# Editing a minibinder against a creatinase N-terminal domain

The target is a creatinase N-terminal domain-containing protein from an unclassified Acidobacteriota bacterium, and the sequence may represent just one domain. The site considered here spans several strands and their adjoining loops, mixing hydrophobic and polar side chains.

Target sequence: MELTEAHLRRLQSLLAAGFAPISFPLFPAQAAVEKYGFAALLQPVEAGRFQLAAQPGFLIEGNLAVLVEQGGEQWFVWKSRRVRATPKLLADLGRFREELERALEIAGIV

Starting binder, 81 residues: MKNFTKNEKRKYEFALKRLKALIKDIKEGGVDDLFFKAVIRQIFEFLGSQKLRKAFAKEFFKKVKDKKWRKLFKEVLKEYQ

Folding the sequences together gives this model.
């Protein structure tokens, strides 16, 4: 689905809420936002709305890391780089998701 | 692309973009087994249905010929059967 004018206005609302646009080289046309070190990919849907296209993640050197479990600990991993997902980072991830969903008025990822 | 709904088509096309990115990351180096499998699991969760996962798997095996990556992909496939 291509972005409509309503989608663009909703993206502007995200900027007003403190999110910044971000692009990933292999997804140049994919809508994405970041805030305080976390990012999310946005999938456009009907009525100018968005869904999360994947779980939000921590940024490692500008790249969207994946949350995994290894050795009884949780880690954000991108390629061979990793950052331990401390309780603070997990709480920040949760806050990022809540702020984003509130700003987008979305029902979450289904 | 078969009898996909519009939503299924959007999901599938996005998953293929992620696959292209993963293949490029593999060629550039630094992708380990843990990261590879985590990305494939994320894609399968996003796709949500066995119909879409099977279509994605066909495309994966068409584009990726390396024995190691095919083996790791099959391991993740078994988790979703």
């Amino acid at each position: 689905m291509e972005l409509t004018e309503a989608h663009l206005r909703r993206l502007q609302s995200l900027l007003a809420a403190g999110f910044a646009p971000i692009s990933f080289p292999l997804f140049p046309a994919q809508a994405a936002v970041e805030k305080y070190g976390f990012a999310a990919l946005l999938q456009p849907v009907e009525a100018g709305r968005f869904q999360l296209a994947a779980q939000p993640g921590f940024l490692i050197e500008g790249n969207l890391a994946v949350l995994v479990e290894q050795g009884g600990e949780q880690w954000f991993v991108w390629k061979s780089r990793r950052v331990r997902a401390t309780p603070k980072l997990l709480a920040d991830l949760g806050r990022f998701r809540e702020e984003l969903e509130r700003a987008l008025e979305i029902a979450g990822i289904v | 692309m078969k009898n996909f709904t519009k939503n299924e088509k959007r999901k599938y096309e996005f998953a293929l973009k992620r696959l292209k990115a993963l293949i490029k990351d593999i060629k550039e180096g630094g992708v380990d087994d843990l990261f590879f499998k985590a990305v494939i699991r994320q894609i399968f969760e996003f796709l949500g249905s066995q119909k879409l996962r099977k279509a994605f798997a066909k495309e994966f095996f068409k584009k990726v010929k390396d024995k190691k990556w095919r083996k790791l992909f099959k391991e993740v496939l078994k988790e979703y059967q």

All structures and binding outcomes here are computer predictions, not measurements. Each mutant is built on and compared with the parent, the best design so far. Edits always belong to the binder.

## The first and second helices

The first mutant combines Arg18→Tyr in the first helix with Ala38→Met in the second. The starting design has no reliable placement on the target, so its contacts are unknown. For this variant, predicted binding probably deteriorates. It also fails to settle on the target, leaving no contacts to explain the drop.

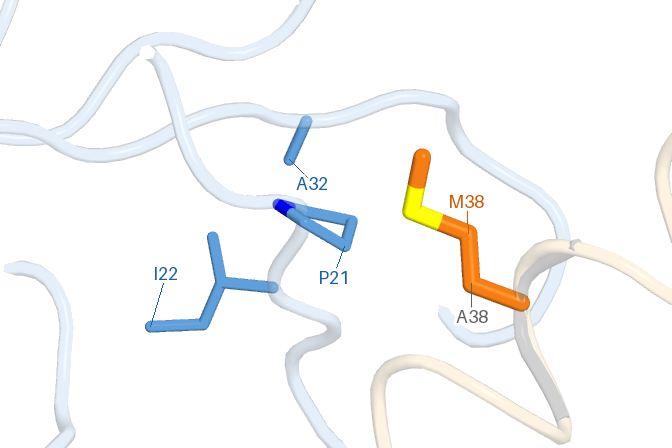
Ala38→Met near target Pro21, Ile22 and Ala32, with the old binder laid onto the new pose (old side chain gray, new orange, target residues blue). The close-ups each come from a single predicted structure, whose polar contacts are dashed; the text follows the consensus of the predictions, so the two can differ.

Ala21→Tyr enlarges a small first-helix residue with no known partner. With it in place, the modelled binder appears to underperform the parent. Its placement remains uncertain.

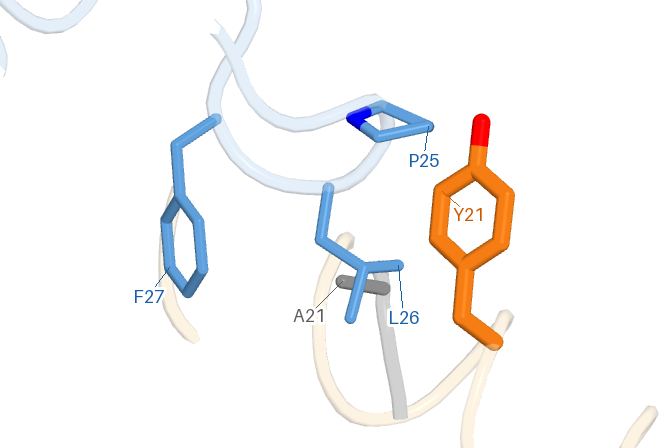
Ala21→Tyr with target Pro25, Leu26 and Phe27.

Gly29→Ala, in the loop between the helices, comes with Ala38→Ser, again without known contacts. The binder is predicted to underperform the parent. No dependable pose emerges, and neither edit can be singled out.

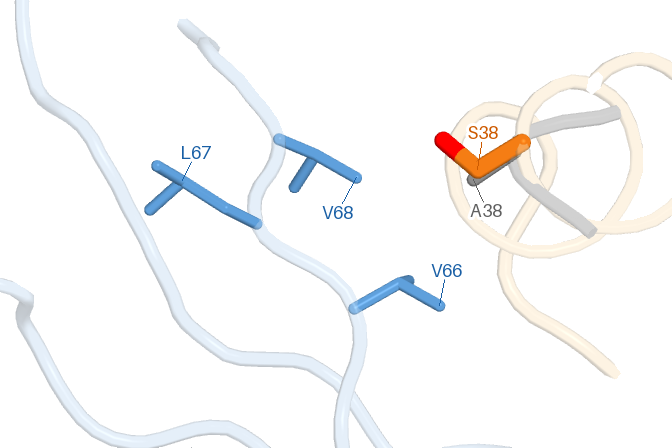
Ala38→Ser with target Val66, Leu67 and Val68.

Lys17→Tyr and Ala21→Met alter positions a helical turn apart, neither with an established partner. For this variant, computed binding probably weakens. The added bulk yields no trustworthy interface.

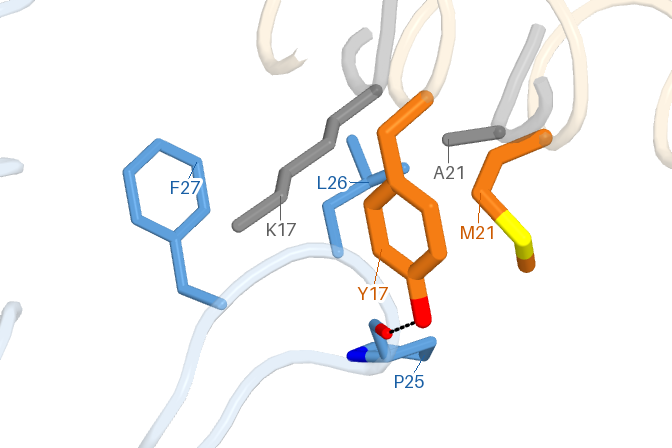
Lys17→Tyr and Ala21→Met with target Pro25, Leu26 and Phe27.

Lys24→Phe replaces another unplaced residue, late in the first helix. The modelled binder appears to outbind the parent by a wide margin. It now has a defined pose, with Phe24 against target Leu26. A ring plausibly covers this hydrophobic side chain better than a flexible, charged lysine can. This mutant becomes the parent.

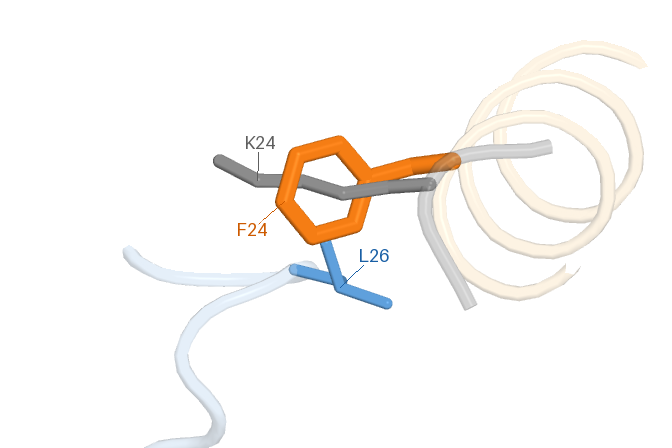
Lys24→Phe with target Leu26.

## Around the connecting loop

Asp25→Ser removes a side chain that rests against target Lys79 and forms a salt bridge with it. The binder is predicted to fall far short of the parent. The pose becomes uncertain, perhaps because serine is too short to keep contact with the lysine.

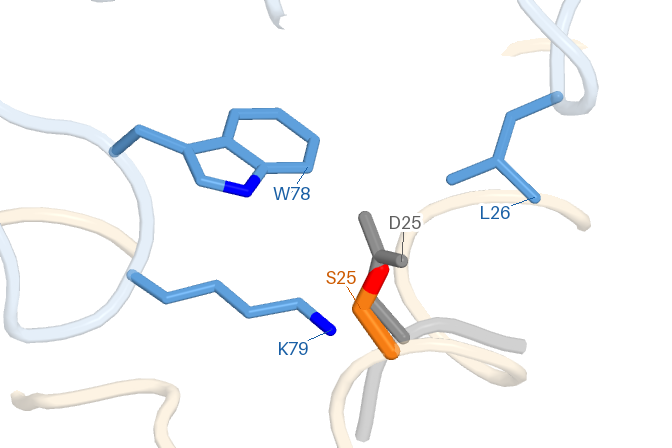
Asp25→Ser with target Leu26, Trp78 and Lys79.

Arg10→Lys is paired with Asp32→Tyr. Arg10 lies against target Gln43 and Val45 and hydrogen-bonds to target Gln51, while Asp32 forms a salt bridge with target Arg82. For this variant, predicted binding deteriorates sharply, and no clear placement survives. Lysine offers fewer hydrogen-bonding options than arginine, and tyrosine lacks aspartate's charge, so either edit could be responsible.

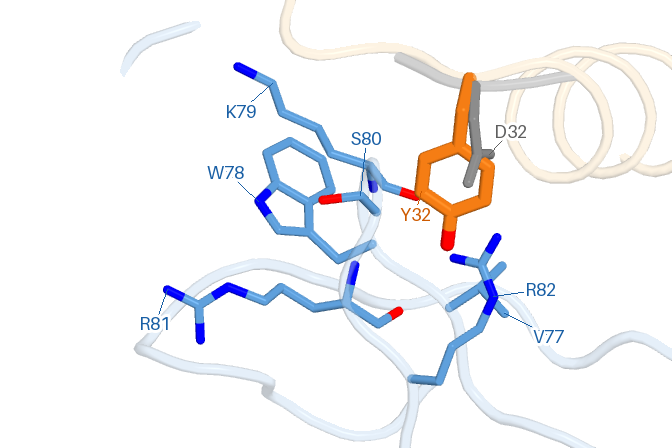
Asp32→Tyr laid onto the parent's pose, with target Val77 through Arg82.

Phe35→Asp changes a second-helix ring that sits on target Val77, Trp78 and Lys79. The modelled binder appears much weaker than the parent and loses its defined pose. A short carboxylate is probably costly to bury against this largely nonpolar patch, even with a lysine nearby.

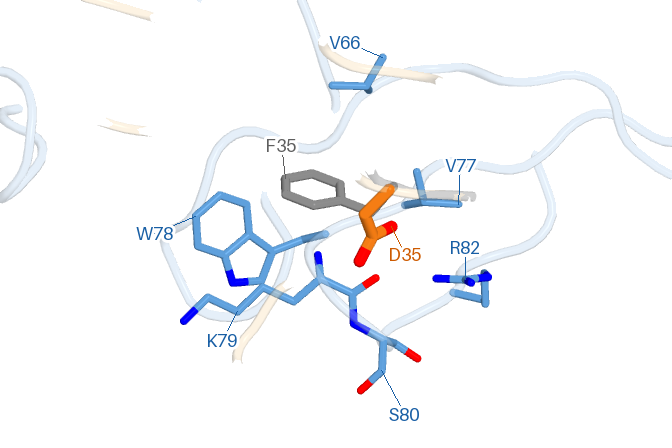
Phe35→Asp laid onto the parent's pose, with target Val66, Val77, Trp78 and Lys79.

## The helix faces over the strands

Phe14→Asp comes with Gln42→Val. Phe14 nestles among target Phe27, Gln30, Leu41 and Ala53, and Gln42 touches target Val66. The binder is predicted to underperform the parent badly. It shifts, leaving Asp14 grazing target Pro28 and Ala29 while Val42 meets target Phe27 and Leu41. Binder Arg10 and Arg18 find new partners, and binder Ala21 leaves target Leu26. Losing the ring may unseat the helix, though the valine could contribute.

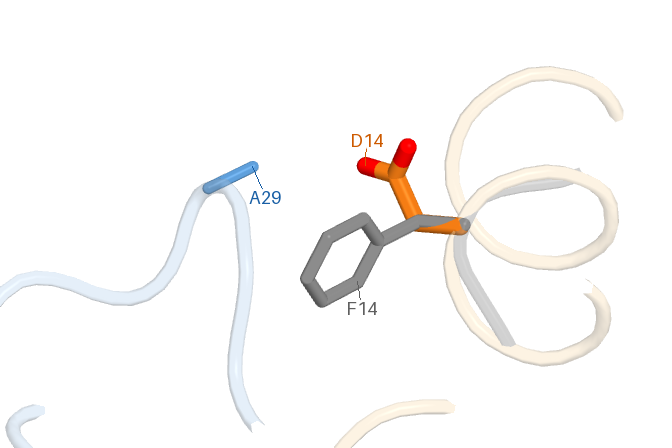
Phe14→Asp near target Ala29, with the old binder laid onto the new pose.

Phe14→Tyr alters the same ring, together with Ala21→Val, where the alanine touches target Leu26 and Phe27. For this variant, computed binding probably declines. Tyr14 keeps only target Phe27 and Ala53, Val21 keeps only target Leu26, and binder Arg18 loses target Phe27. Either the hydroxyl or the branched valine may disturb a close fit.

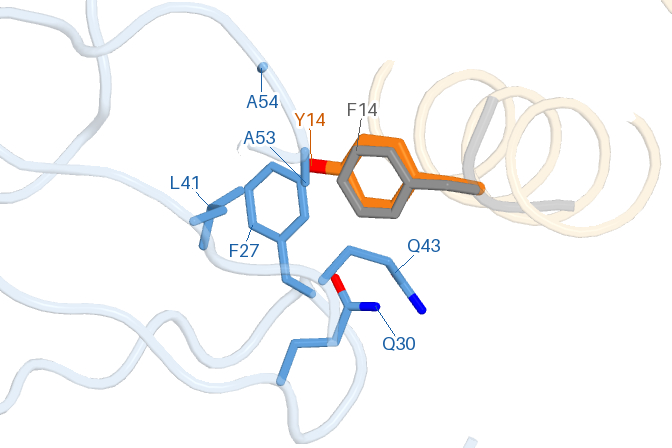
Phe14→Tyr with target Phe27, Gln30, Leu41 and Ala53.

Gln42→Phe replaces the glutamine that touches target Val66. The modelled binder appears to trail the parent by a long way. It has no reliable pose, so contacts cannot explain the loss, although a purely nonpolar ring may suit this spot poorly.

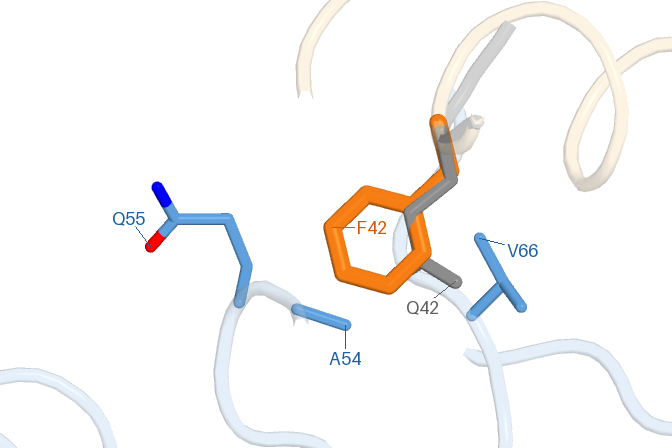
Gln42→Phe laid onto the parent's pose, with target Ala54, Gln55 and Val66.

Phe35→Tyr and Ala38→Gly change the ring on target Val77, Trp78 and Lys79 and the methyl group on target Val66. The binder is predicted to outperform the parent. Tyr35 keeps the ring's partners and adds target Val66, while Gly38 only brushes target Val66 and Val68. Binder Asp32 gains a backbone-to-backbone hydrogen bond with target Lys79, as binder Asp25 loses its salt bridge. Removing the methyl may let the helix settle closer, but this mutant cannot separate the edits. Both are carried forward.

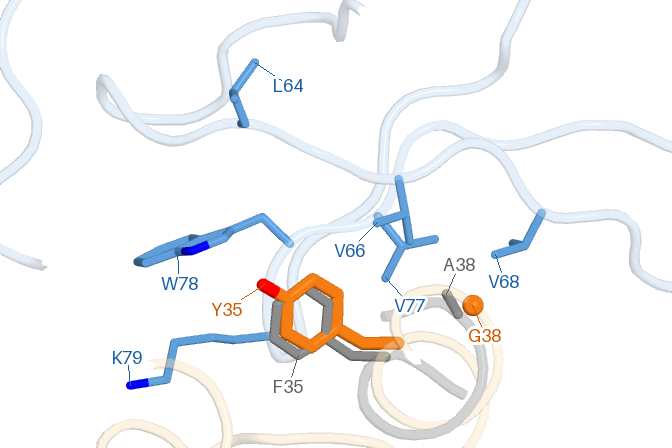
Phe35→Tyr and Ala38→Gly with target Val66, Val68, Val77, Trp78 and Lys79.

## The loop backbone and second helix

Gly30→Leu alters a loop residue whose backbone hydrogen-bonds to that of target Ser80. For this variant, predicted binding deteriorates steeply, and the placement becomes unreliable. Glycine can adopt backbone angles that are unfavorable for leucine, and the pairing may depend on them.

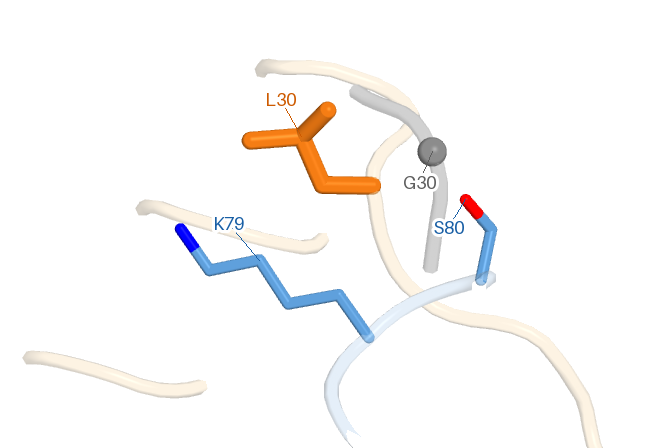
Gly30→Leu with target Lys79 and Ser80.

Phe46→Leu shrinks a second-helix side chain that rests on target Ala53. The modelled binder appears to outbind the parent. Leu46 scarcely reaches that alanine, but binder Phe14 now also contacts target Ala54, and binder Lys17 hydrogen-bonds to target Gln30. The smaller residue may allow the first helix to seat better. This mutant is the new parent.

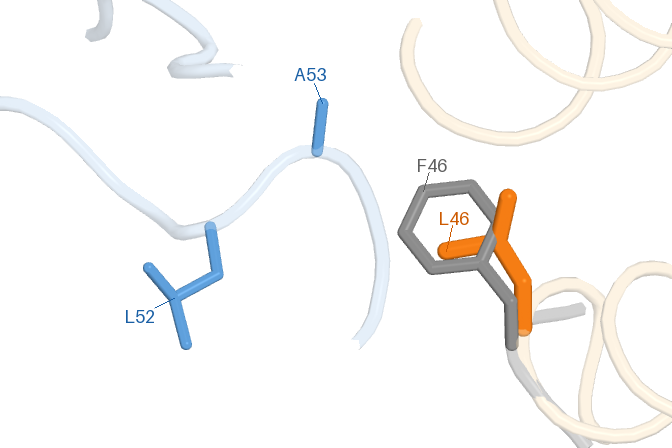
Phe46→Leu with target Leu52 and Ala53.

Tyr35→Asn removes the ring lying across target Val66, Val77, Trp78 and Lys79. The binder is predicted to do far worse than the parent, with no settled pose. Neutral asparagine fares as aspartate does, suggesting that lost ring surface matters more than charge.

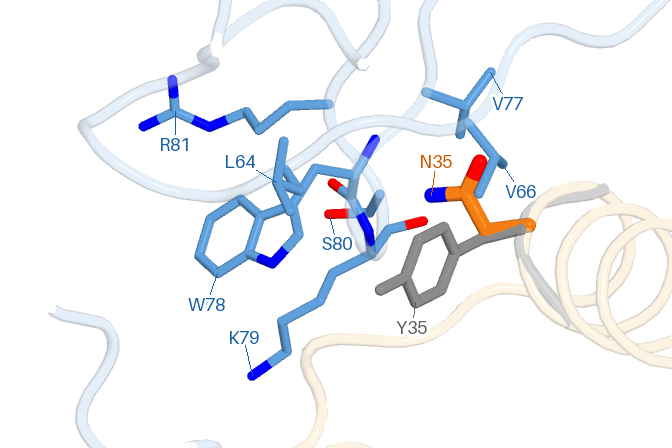
Tyr35→Asn laid onto the parent's pose, with target Val66, Val77, Trp78 and Lys79.

Tyr35→Phe takes only the hydroxyl from that ring. For this variant, predicted binding probably persists about unchanged. Phe35 touches the same target residues, so the hydroxyl seems dispensable, which points to Gly38 as the likelier source of the earlier paired gain. The parent keeps Tyr35.

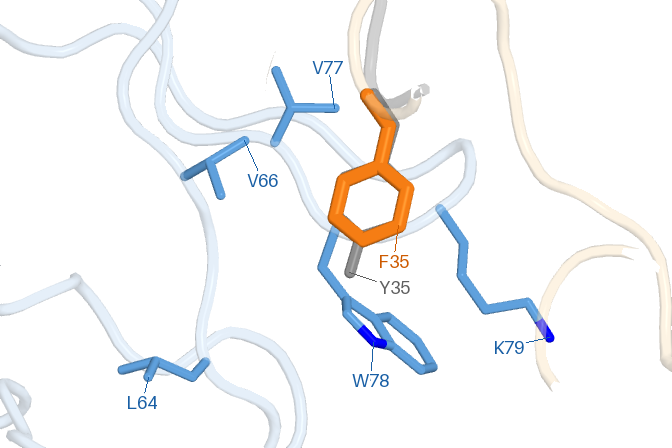
Tyr35→Phe with target Val66, Val77, Trp78 and Lys79.

## Polar side chains on both helices

Lys17→Arg accompanies Asp25→Gln. Lys17 hydrogen-bonds to target Gln30, and Asp25 leans on target Lys79. The modelled binder appears to roughly match the parent. Arg17 instead hydrogen-bonds to the backbone of target Leu26 and lies against target Phe27, while Gln25 stays on the lysine. Binder Leu34 gains target Val77, but binder Val31 loses its contact with target Lys79, and binder Asp32 its backbone bond there. These changes may offset one another, and neither edit is kept.

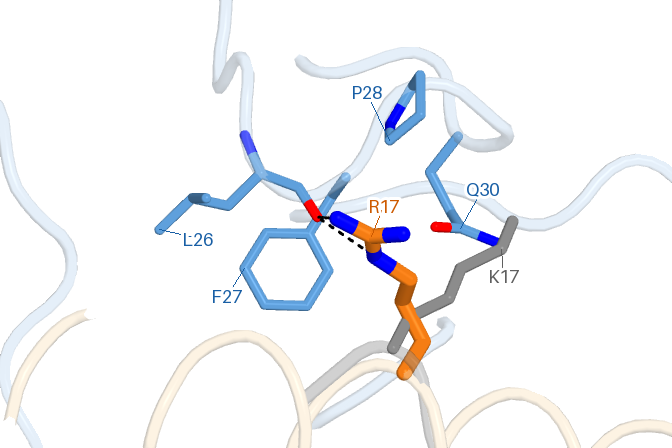
Lys17→Arg with target Leu26, Phe27, Pro28 and Gln30.

Gln42→Tyr returns to the glutamine beside target Val66. The binder is predicted to perform about as well as the parent, which is retained. Tyr42 keeps that contact, adds target Ala54 and hydrogen-bonds to the backbone of target Gln55. Binder Asp25 regains its salt bridge, while binder Val31 and Asp32 lose the same links to target Lys79 as in the previous mutant. A polar tip may explain why tyrosine is tolerated and phenylalanine is not, though they are tested on different parents.

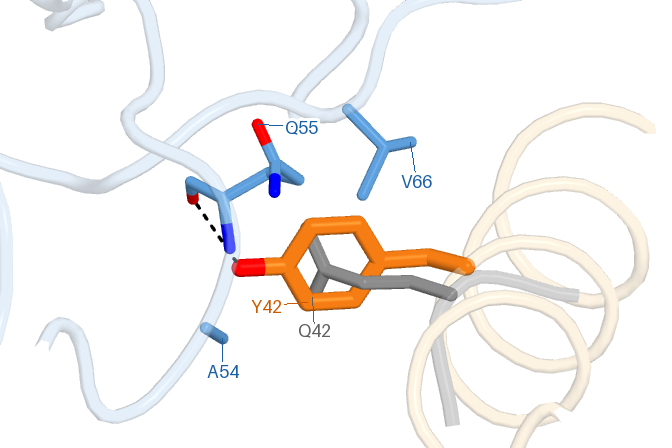
Gln42→Tyr with target Ala54, Gln55 and Val66.

Arg18→Pro replaces a first-helix residue that lies against target Phe27. For this variant, computed binding deteriorates greatly, and the pose is no longer dependable. Proline cannot donate a backbone hydrogen bond, so it probably distorts the helix as well as removing the long side chain.

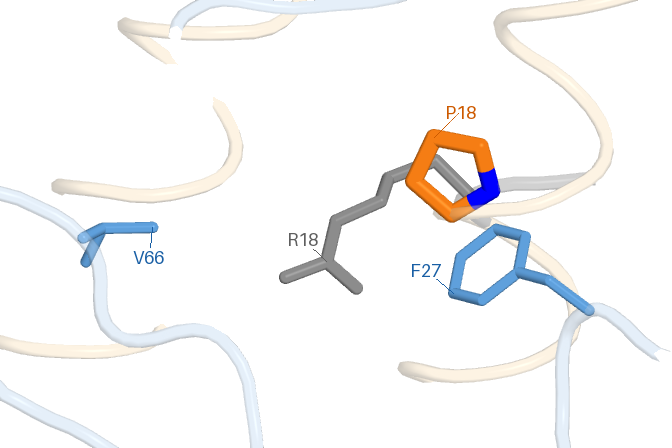
Arg18→Pro laid onto the parent's pose, with target Phe27 and Val66.

## The whole interface

The best design carries Lys24→Phe, Phe35→Tyr, Ala38→Gly and Phe46→Leu. It is predicted to bind far better than the start, with a confidently modelled interface.

Final binder: MKNFTKNEKRKYEFALKRLKALIFDIKEGGVDDLYFKGVIRQIFELLGSQKLRKAFAKEFFKKVKDKKWRKLFKEVLKEYQ

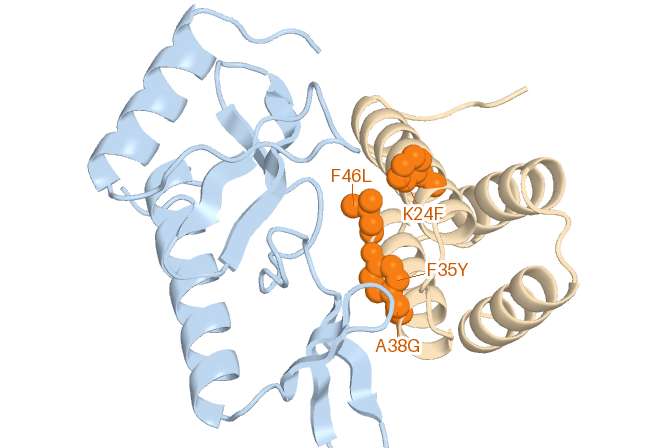
The final complex, with the target pale blue, the binder pale orange and side chains that differ from the start as orange spheres.

The predictions favor aromatic rings on the target's hydrophobic patches: binder Phe24 on target Leu26, and either Phe or Tyr at binder position 35 across target Val66, Val77, Trp78 and Lys79. Binder Phe14, near target Phe27 and Leu41, also looks important, though it is only tested in paired edits. Nearby, modest size seems preferable, with Ala21, Leu46 and probably Gly38 on the binder.

Polar contacts surround this core. The predictions favor keeping binder Gly30 paired with the backbone of target Ser80, and Asp or perhaps Gln at binder position 25 against target Lys79. Binder position 42 accepts Gln or Tyr. The final model also has salt bridges from binder Lys6 and Arg10 to target Glu46, binder Glu28 to target Lys79, and binder Asp32 to target Arg82, none tested alone. On the binder, the predictions argue against small polar replacements for Phe14 or Tyr35, serine at 25, leucine at 30, phenylalanine at 42 and proline at 18 within the first helix.